# Minibinder substitutions against a Bacillaceae group-specific protein

The target is a group-specific protein from Bacillaceae, or possibly one domain of it.

Target sequence: MELPNGVTGFYEGNDEPPKMDSKQLKTLCFNYVKTNSGKILEVWEPREGTNFFNIEVNIQDRLFHILLNEHYPLLAFASDVTFAQINFIDEPLLSELFSSSYNVLKAEDLNNPLFVDQINNLNKAEVAQIKYWKPQRIGDVIFNFWD

Starting minibinder: SLSMDERMRREAEKLLEVAEKVLEAAERNGSIPPELREAIREAIEDLREALREDDSADILRAGRELLKLLREA

Here is the predicted structure of the unmutated complex.
């Protein structure tokens, strides 16, 4: 998977990529939880220190997170989210529902190590962050705590 | 369930405890280069300050920096 320029949230000069609108994701999550014995527990906007939206849900007694990159329609599921680690999981039914609007990433792919050919499109500010933080997984670049 | 800010605070507090123990052991046995030990000490103080001020952005930033240094050790 080749990462798109600006995916990390870092950019040069005035070249900030467009921001994703969290309203569509929130609406999809809200409608799903209403019809599937669930609740939205917490919503975290990408503000200080992160480049992703994080919606915590409880659905049929399963607690997990729906993560959306701030700039690209890259969506993932996680069982736990801390600055130390994101535990990526798969939610096949939600993946099918969301795949018409988002590129839903698999935990297996997110857990893959980061290779040089995956970062060819990244800008110099992003490359500097990667050199500094030395992320071990592609998922740690797409969903980061670097700001 | 805990808010994301509370989860980050708890993770930072656990990291601080681990870091203090790692530093104490390294000072006793010399297992970590002096420059890295000093960097860890400074990062511990930064995280302590962020926790005292209860500043979520600074807690996240200082916690990530300390974690990076511990992984290098």
């Amino acid at each position: 998977m080749e990462l798109p320029n600006g995916v990390t949230g870092f950019y040069e000069g005035n070249d900030e990529p467009p921001k994703m609108d969290s309203k569509q994701l929130k609406t999809l999550c809200f409608n799903y939880v209403k019809t599937n014995s669930g609740k939205i527990l917490e919503v975290w906007e990408p503000r200080e220190g992160t480049n992703f939206f994080n919606i915590e849900v409880n659905i049929q007694d399963r607690l997990f997170h729906i993560l959306l990159n701030e700039h690209y329609p890259l969506l993932a599921f996680a069982s736990d989210v801390t600055f130390a680690q994101i535990n990526f999981i798969d939610e096949p039914l939600l993946s099918e529902l969301f795949s018409s609007s988002y590129n839903v990433l698999k935990a297996e792919d997110l857990n893959n190590p980061l290779f040089v050919d995956q970062i060819n499109n990244l800008n110099k500010a992003e490359v500097a962050q990667i050199k500094y933080w030395k992320p071990q997984r592609i998922g740690d670049v797409i969903f980061n705590f670097w700001d | 369930s805990l808010s994301m800010d509370e989860r980050m605070r708890r993770e930072a507090e656990k990291l601080l405890e681990v870091a203090e123990k790692v530093l104490e052991a390294a000072e006793r046995n010399g297992s970590i280069p002096p420059e890295l030990r000093e960097a860890i000490r400074e990062a511990i103080e930064d995280l302590r300050e962020a926790l005292r001020e209860d500043d979520s952005a600074d807690i996240l930033r200082a916690g990530r920096e300390l974690l990076k240094l511990l992984r290098e050790a």

All structures and effects described here come from computational prediction, assessed at the binding interface, and none is measured.

## Round 1: Arg7His

Predicted affinity following Arg7His, with the starting design as reference, decreases sharply. Arg7, in the binder's first helix, forms a salt bridge with target Glu56 and a hydrogen bond to target His65. The variant has no reliable bound structure, but histidine, shorter and mostly neutral, probably lacks the necessary reach and charge.

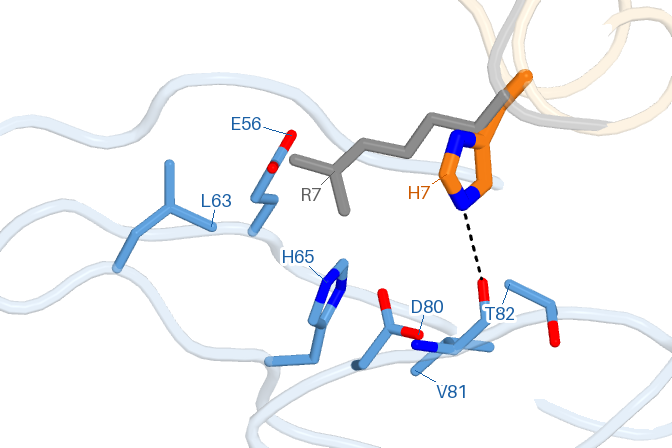
Arg7His near target Glu56 and His65, with the old side chain gray, the new one orange and target residues blue. In every panel, a dashed line is a polar contact in that particular model; the description keeps to bonds found in a majority of the models.

## Round 2: Glu65Leu and Arg71Phe

Following Glu65Leu and Arg71Phe, predicted binding is greatly reduced. In the binder's third helix, Glu65 hydrogen-bonds to target Tyr132 and rests against it and Trp133, while Arg71 bonds to the backbone of target Ala84. Neither hydrophobic replacement can make such bonds. The variant's placement is uncertain, and the two effects cannot be separated.

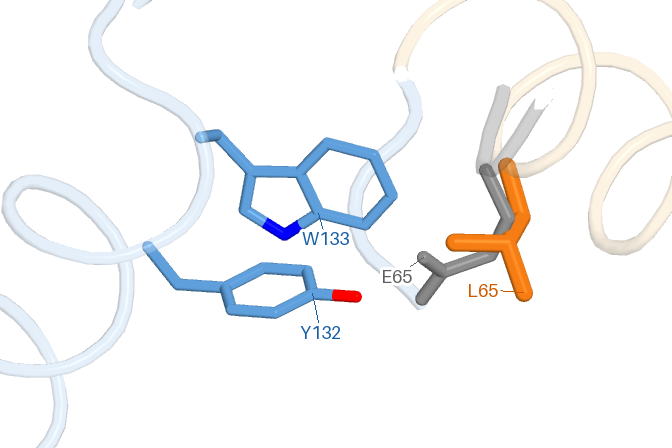
Glu65Leu beside target Tyr132 and Trp133.

## Round 3: Glu65Arg

The Glu65Arg variant shows a large predicted affinity loss, and no dependable binding mode emerges. Arginine is long and polar, but it reverses the charge and cannot accept a hydrogen bond from the hydroxyl of target Tyr132, as glutamate presumably does.

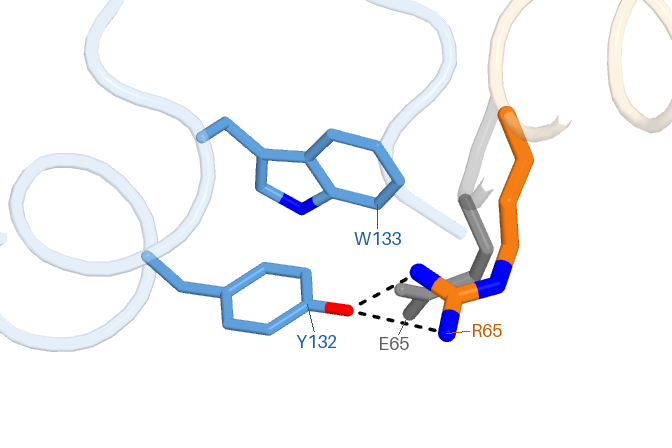
Glu65Arg beside target Tyr132 and Trp133.

## Round 4: Leu60Trp and Gly63Asp

With Leu60Trp and Gly63Asp, predicted affinity falls steeply. In the third helix, Leu60 sits against target Gly49, Phe83 and Phe145, and Gly63 just grazes Phe83. The model cannot place the variant with confidence. Tryptophan may crowd this hydrophobic patch, aspartate may bury a charge beside it, or both.

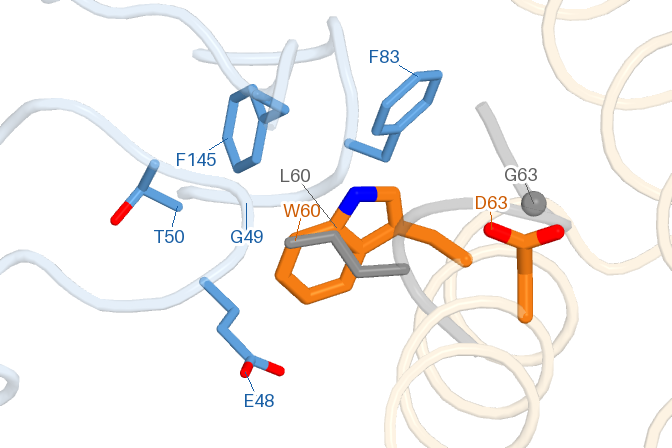
Leu60Trp and Gly63Asp near target Gly49, Phe83 and Phe145.

## Round 5: Leu2Ile and Arg64Lys

Predicted affinity following Leu2Ile and Arg64Lys is roughly maintained, and the starting design remains the current lead. Binder position 2, in a loop, trades a glancing contact with target Glu56 for one with Trp44. Like Arg64, Lys64 lies along target Phe83, Trp133 and Phe145, though its hydrogen bond goes to the backbone of Phe145 instead of Phe83. Binder Leu60 loses touch with Phe145. A flexible chain with a positive tip appears to suit position 64.

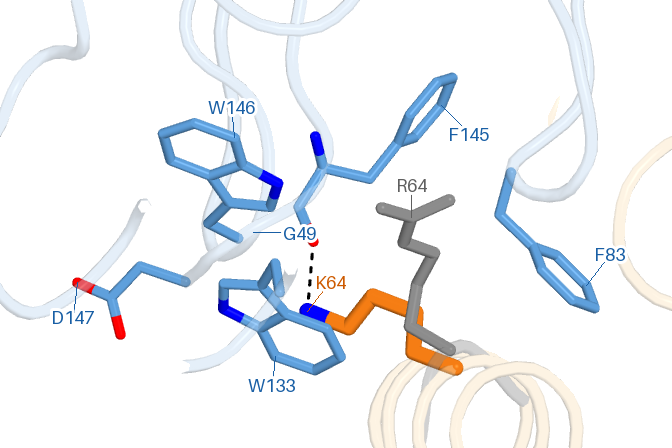
Arg64Lys among target Phe83, Trp133 and Phe145.

## Round 6: Glu11Asp and Ala57Gly

Following Glu11Asp and Ala57Gly, modelled binding is much weaker, with no trustworthy arrangement of the complex. Glu11, in the first helix, lies across target Thr82, Phe83 and Ala84, while binder Ala57 only brushes target Glu48. Aspartate keeps the charge but shortens the reach, and glycine may loosen the third helix. Either could be responsible.

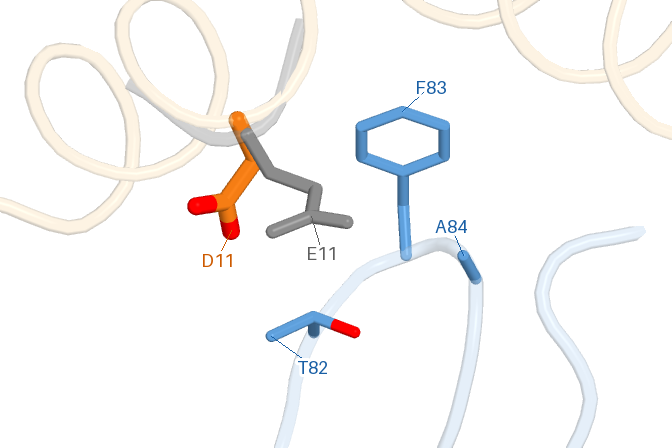
Glu11Asp beside target Thr82, Phe83 and Ala84.

## Round 7: Arg64Trp

The Arg64Trp variant suffers a large loss of predicted affinity. Target Phe83, Trp133 and Phe145 make this an aromatic site, yet adding another ring leaves the binder without a settled position. Arginine and lysine can both thread between the rings and reach the target backbone, which rigid, uncharged tryptophan probably cannot.

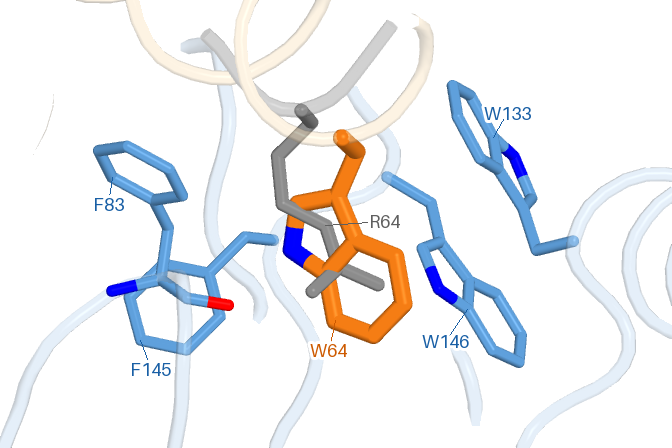
Arg64Trp among target Phe83, Trp133 and Phe145.

## Round 8: Arg7Pro and Glu11Leu

With Arg7Pro and Glu11Leu, predicted affinity drops heavily. Proline cannot form the salt bridge to target Glu56 and tends to disrupt a helix. Leucine removes the binder's carboxylate beside target Thr82, Phe83 and Ala84. The variant docks too uncertainly to show which matters more.

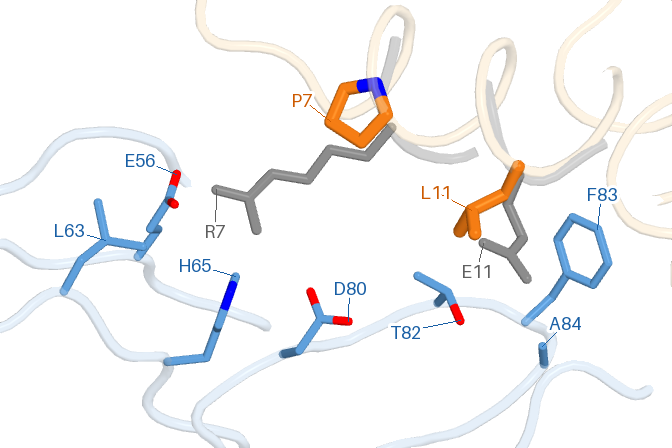
Arg7Pro and Glu11Leu, laid onto the earlier design's pose, near target Glu56, His65, Thr82 and Phe83.

## Round 9: Lys14Glu and Glu65Lys

Predicted affinity following Lys14Glu and Glu65Lys decreases greatly against the current lead, and the bound geometry is unresolved. Binder Lys14 has no consistent target contact, whereas Glu65 bonds to target Tyr132. Since Glu65Arg alone is damaging, charge reversal at 65 is the likelier cause, though position 14 may contribute.

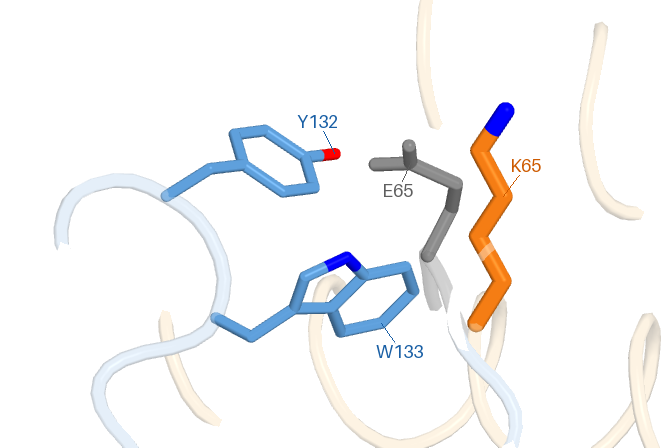
Glu65Lys beside target Tyr132 and Trp133.

## Round 10: Lys68Trp

Following Lys68Trp, predicted binding is strongly reduced. Lys68, in the third helix, stretches along target Tyr132 and Trp133, where its hydrocarbon chain can cover the rings while its charge stays solvated. Tryptophan yields no convincing complex and may be too bulky and stiff to lie the same way.

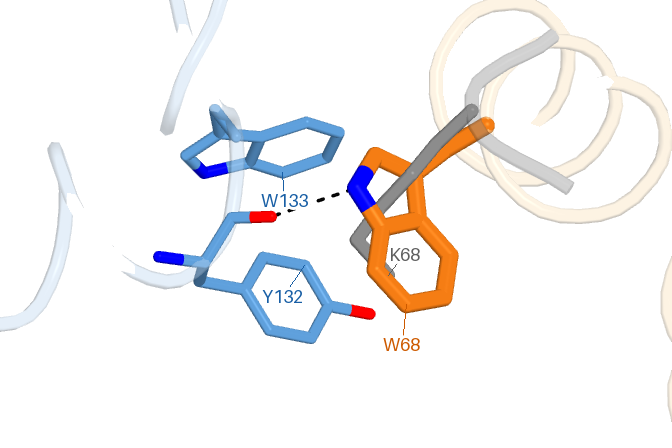
Lys68Trp beside target Tyr132 and Trp133.

## Round 11: Asp5Asn

The Asp5Asn variant shows a clear predicted affinity loss. Asp5, in the first helix, only skims target Trp44, and the variant cannot be positioned reliably, so the contacts do not explain the result. The missing negative charge may matter, with target Arg47 nearby.

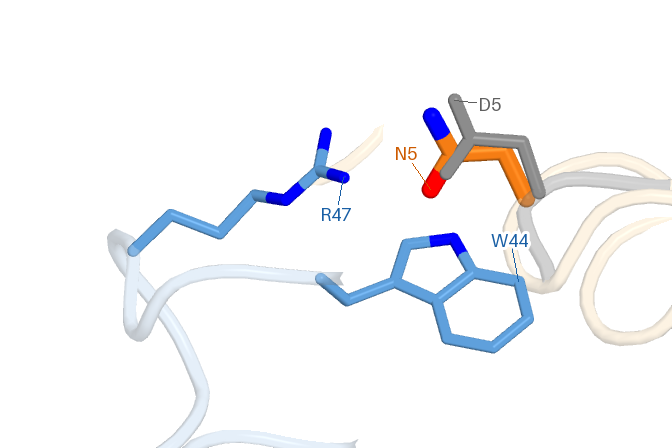
Asp5Asn near target Trp44 and Arg47.

## Round 12: Glu11Asp and Ala12Glu

With Glu11Asp and Ala12Glu, predicted affinity falls a long way, and the binding mode becomes uncertain. Binder Glu11 and Ala12 both touch target Phe83. The pair shortens the first side chain and puts a larger, charged one where a methyl group meets the ring. Glu11Asp has now appeared in two unfavorable pairs, which is suggestive but does not isolate it.

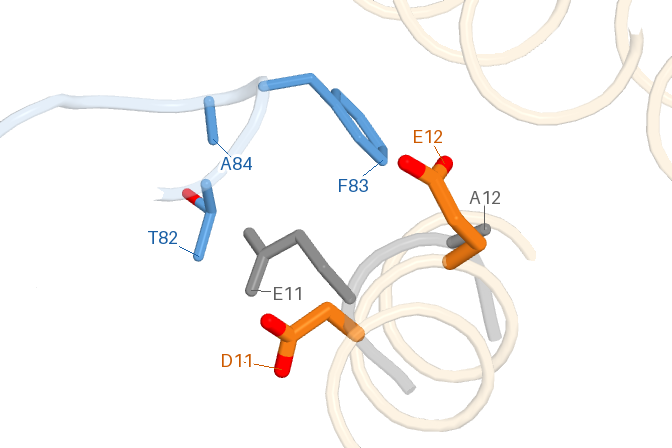
Glu11Asp and Ala12Glu, laid onto the earlier design's pose, beside target Thr82, Phe83 and Ala84.

## Round 13: Ser56Thr

Predicted affinity following Ser56Thr increases, and this variant becomes the current lead. Ser56, in the third helix, has no steady partner, whereas threonine nestles against target Trp44 and Arg47, plausibly through its extra methyl group. Elsewhere, binder Met4 gains contact with target Glu42 and Asn54, while Met8 leaves Phe83 and Leu60 leaves Gly49. Some of the benefit may come from this resettling.

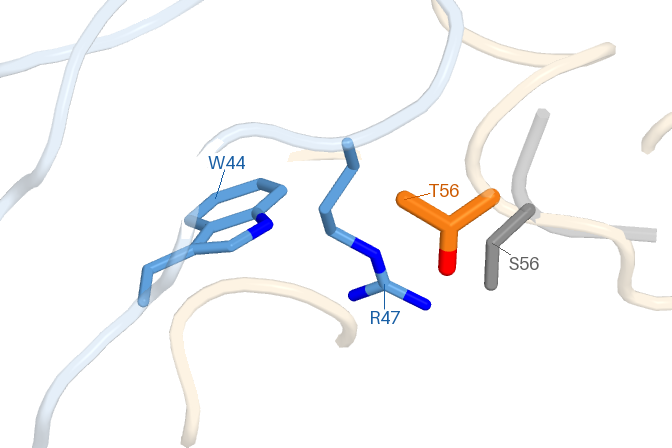
Ser56Thr beside target Trp44 and Arg47.

## Round 14: Lys68Ile

Following Lys68Ile on the Thr56 lead, predicted binding is greatly reduced. Isoleucine keeps contact with target Trp133 but loses Tyr132. Binder Met4 trades target Asn54 for Val81, Met8 leaves Trp44, Leu67 gains Phe83, and Asp5 comes close to the like charge of target Glu48. Together with Lys68Trp, this suggests that hydrophobicity cannot replace lysine's flexible reach or its charge.

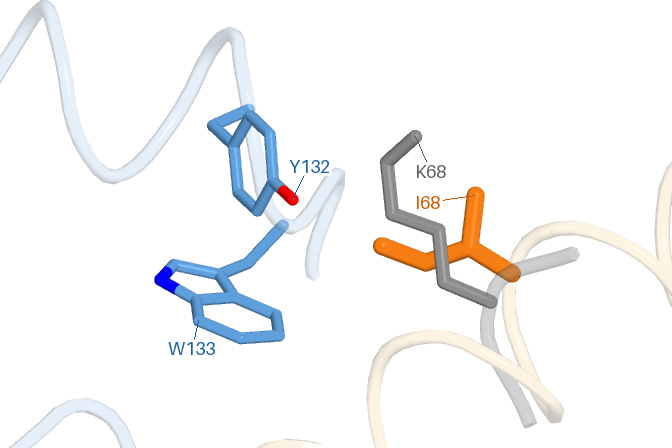
Lys68Ile beside target Tyr132 and Trp133.

## Round 15: Arg7Ala and Ala12Leu

The variant with Arg7Ala and Ala12Leu shows a large predicted affinity loss and no well-defined complex. Alanine gives up the salt bridge to target Glu56, and leucine may overfill the space against target Phe83. The Arg7His result makes the lost arginine a plausible cause, leaving the effect of Leu12 unknown.

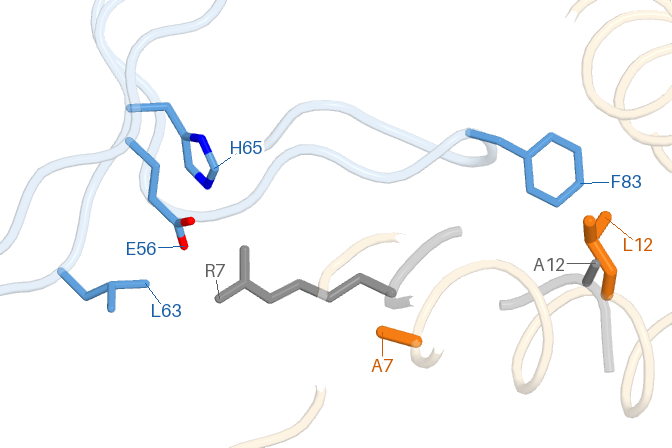
Arg7Ala and Ala12Leu near target Glu56, His65 and Phe83.

## Round 16: Asp5Glu

With Asp5Glu, predicted affinity holds about steady, and the substitution is not carried forward. In the current lead, Asp5 forms a salt bridge with target Arg47. Glutamate loses it and approaches the negatively charged target Glu48, so the contacts do not account for the even result. Given Asp5Asn, the charge may matter more than the exact pairing.

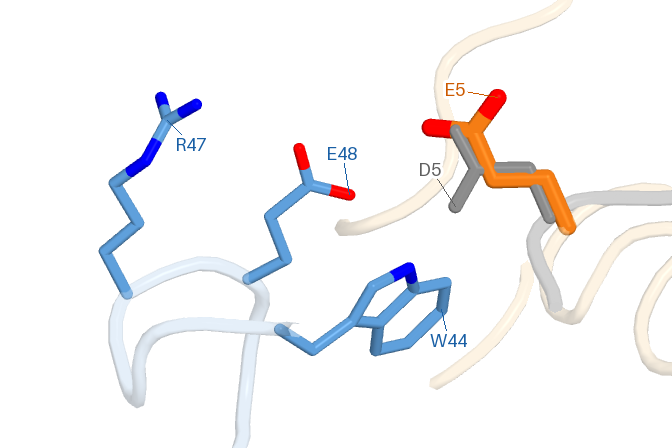
Asp5Glu near target Trp44, Arg47 and Glu48.

## Round 17: Thr56Glu

Predicted affinity following Thr56Glu decreases sharply relative to the current lead. The binder's new glutamate loses threonine's contacts with target Trp44 and Arg47, forming no lasting salt bridge despite the nearby arginine. A regained hydrogen bond from binder Arg71 to the backbone of target Ala84 does not compensate. The site seems to prefer a compact side chain with some nonpolar surface.

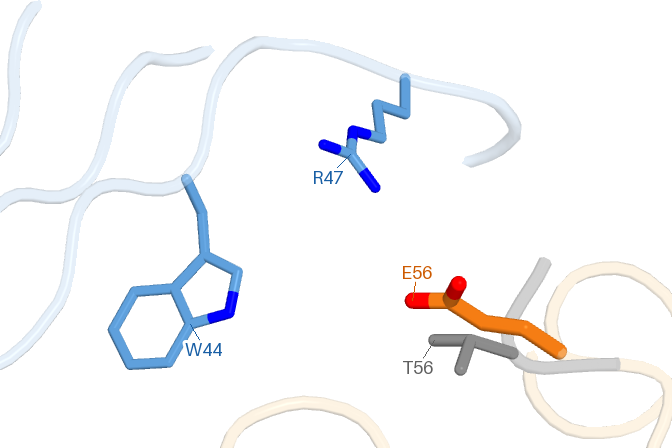
Thr56Glu near target Trp44 and Arg47.

## Round 18: Met8Tyr and Leu60Ile

Following Met8Tyr and Leu60Ile, predicted binding is enhanced, and both are carried forward. In the first helix, Met8 touches target Trp44, Thr82 and Phe145; tyrosine exchanges Trp44 for Phe83, bringing its ring against both phenylalanines. Ile60 keeps leucine's contacts with Phe83 and Phe145. Binder Glu11 gains hydrogen bonds to target Thr82 and the Phe83 backbone, while Met4 moves from Glu42 and Asn54 to Val81. Closer aromatic packing and the new bonds may explain the gain, but neither substitution is tested alone.

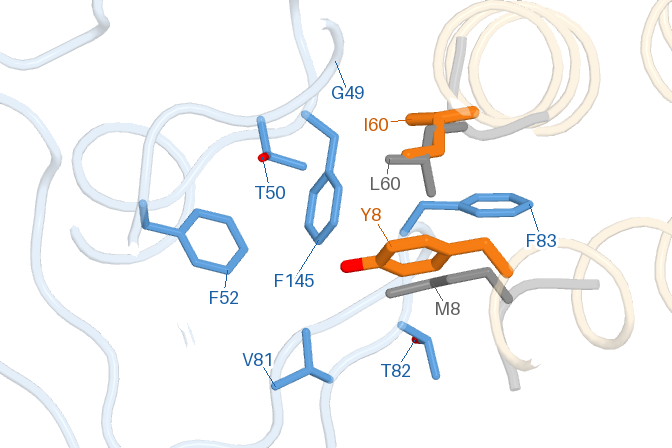
Met8Tyr and Leu60Ile near target Thr82, Phe83 and Phe145.

## The resulting design

The best design carries Met8Tyr, Ser56Thr and Leu60Ile. Its predicted binding is far better than that of the starting design, and its interface is modelled with confidence.

Final sequence: SLSMDERYRREAEKLLEVAEKVLEAAERNGSIPPELREAIREAIEDLREALREDDTADIIRAGRELLKLLREA

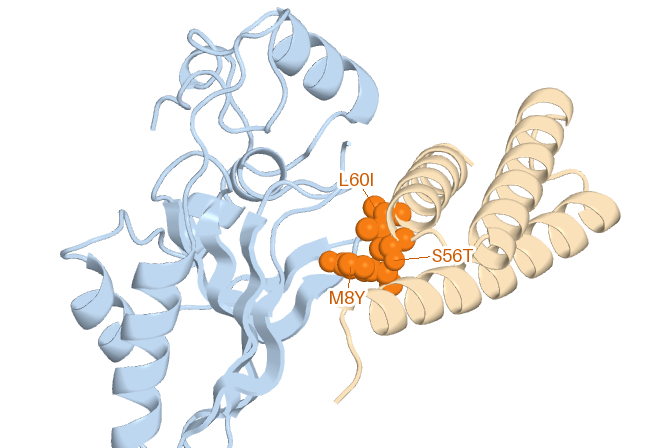
The final complex, with the target pale blue, the binder pale orange and the side chains that differ from the start as orange spheres.

## What the target wants from a binder

The predictions favor close, uncrowded coverage of target Phe83 and Phe145. Binder Tyr8 and Ile60 touch both rings, and Ala12, Leu15 and Leu67 also meet Phe83. Position 64 suits arginine, or apparently lysine, lying along these rings and Trp133 while bonding to the target backbone. Near target Trp44, Met4 supplies hydrophobic contact. Threonine is favored at 56, although its contacts with Trp44 and Arg47 are not evident in the final model.

Around this core, the models favor specific charged side chains: Arg7 for target Glu56, an acid at 5 near Arg47, and Glu65 and Lys68 against Tyr132. Glu11 bonds to target Thr82 and the backbone of Phe83 and Ala84, and looks worth keeping, though it is only ever changed alongside another residue.

The predictions argue against tryptophan at 64 or 68, isoleucine at 68, a positive charge at 65, glutamate at 56, neutralizing Asp5 and replacing Arg7. More tentatively, since the evidence comes from paired substitutions, they discourage larger residues at 12, 60 and 63.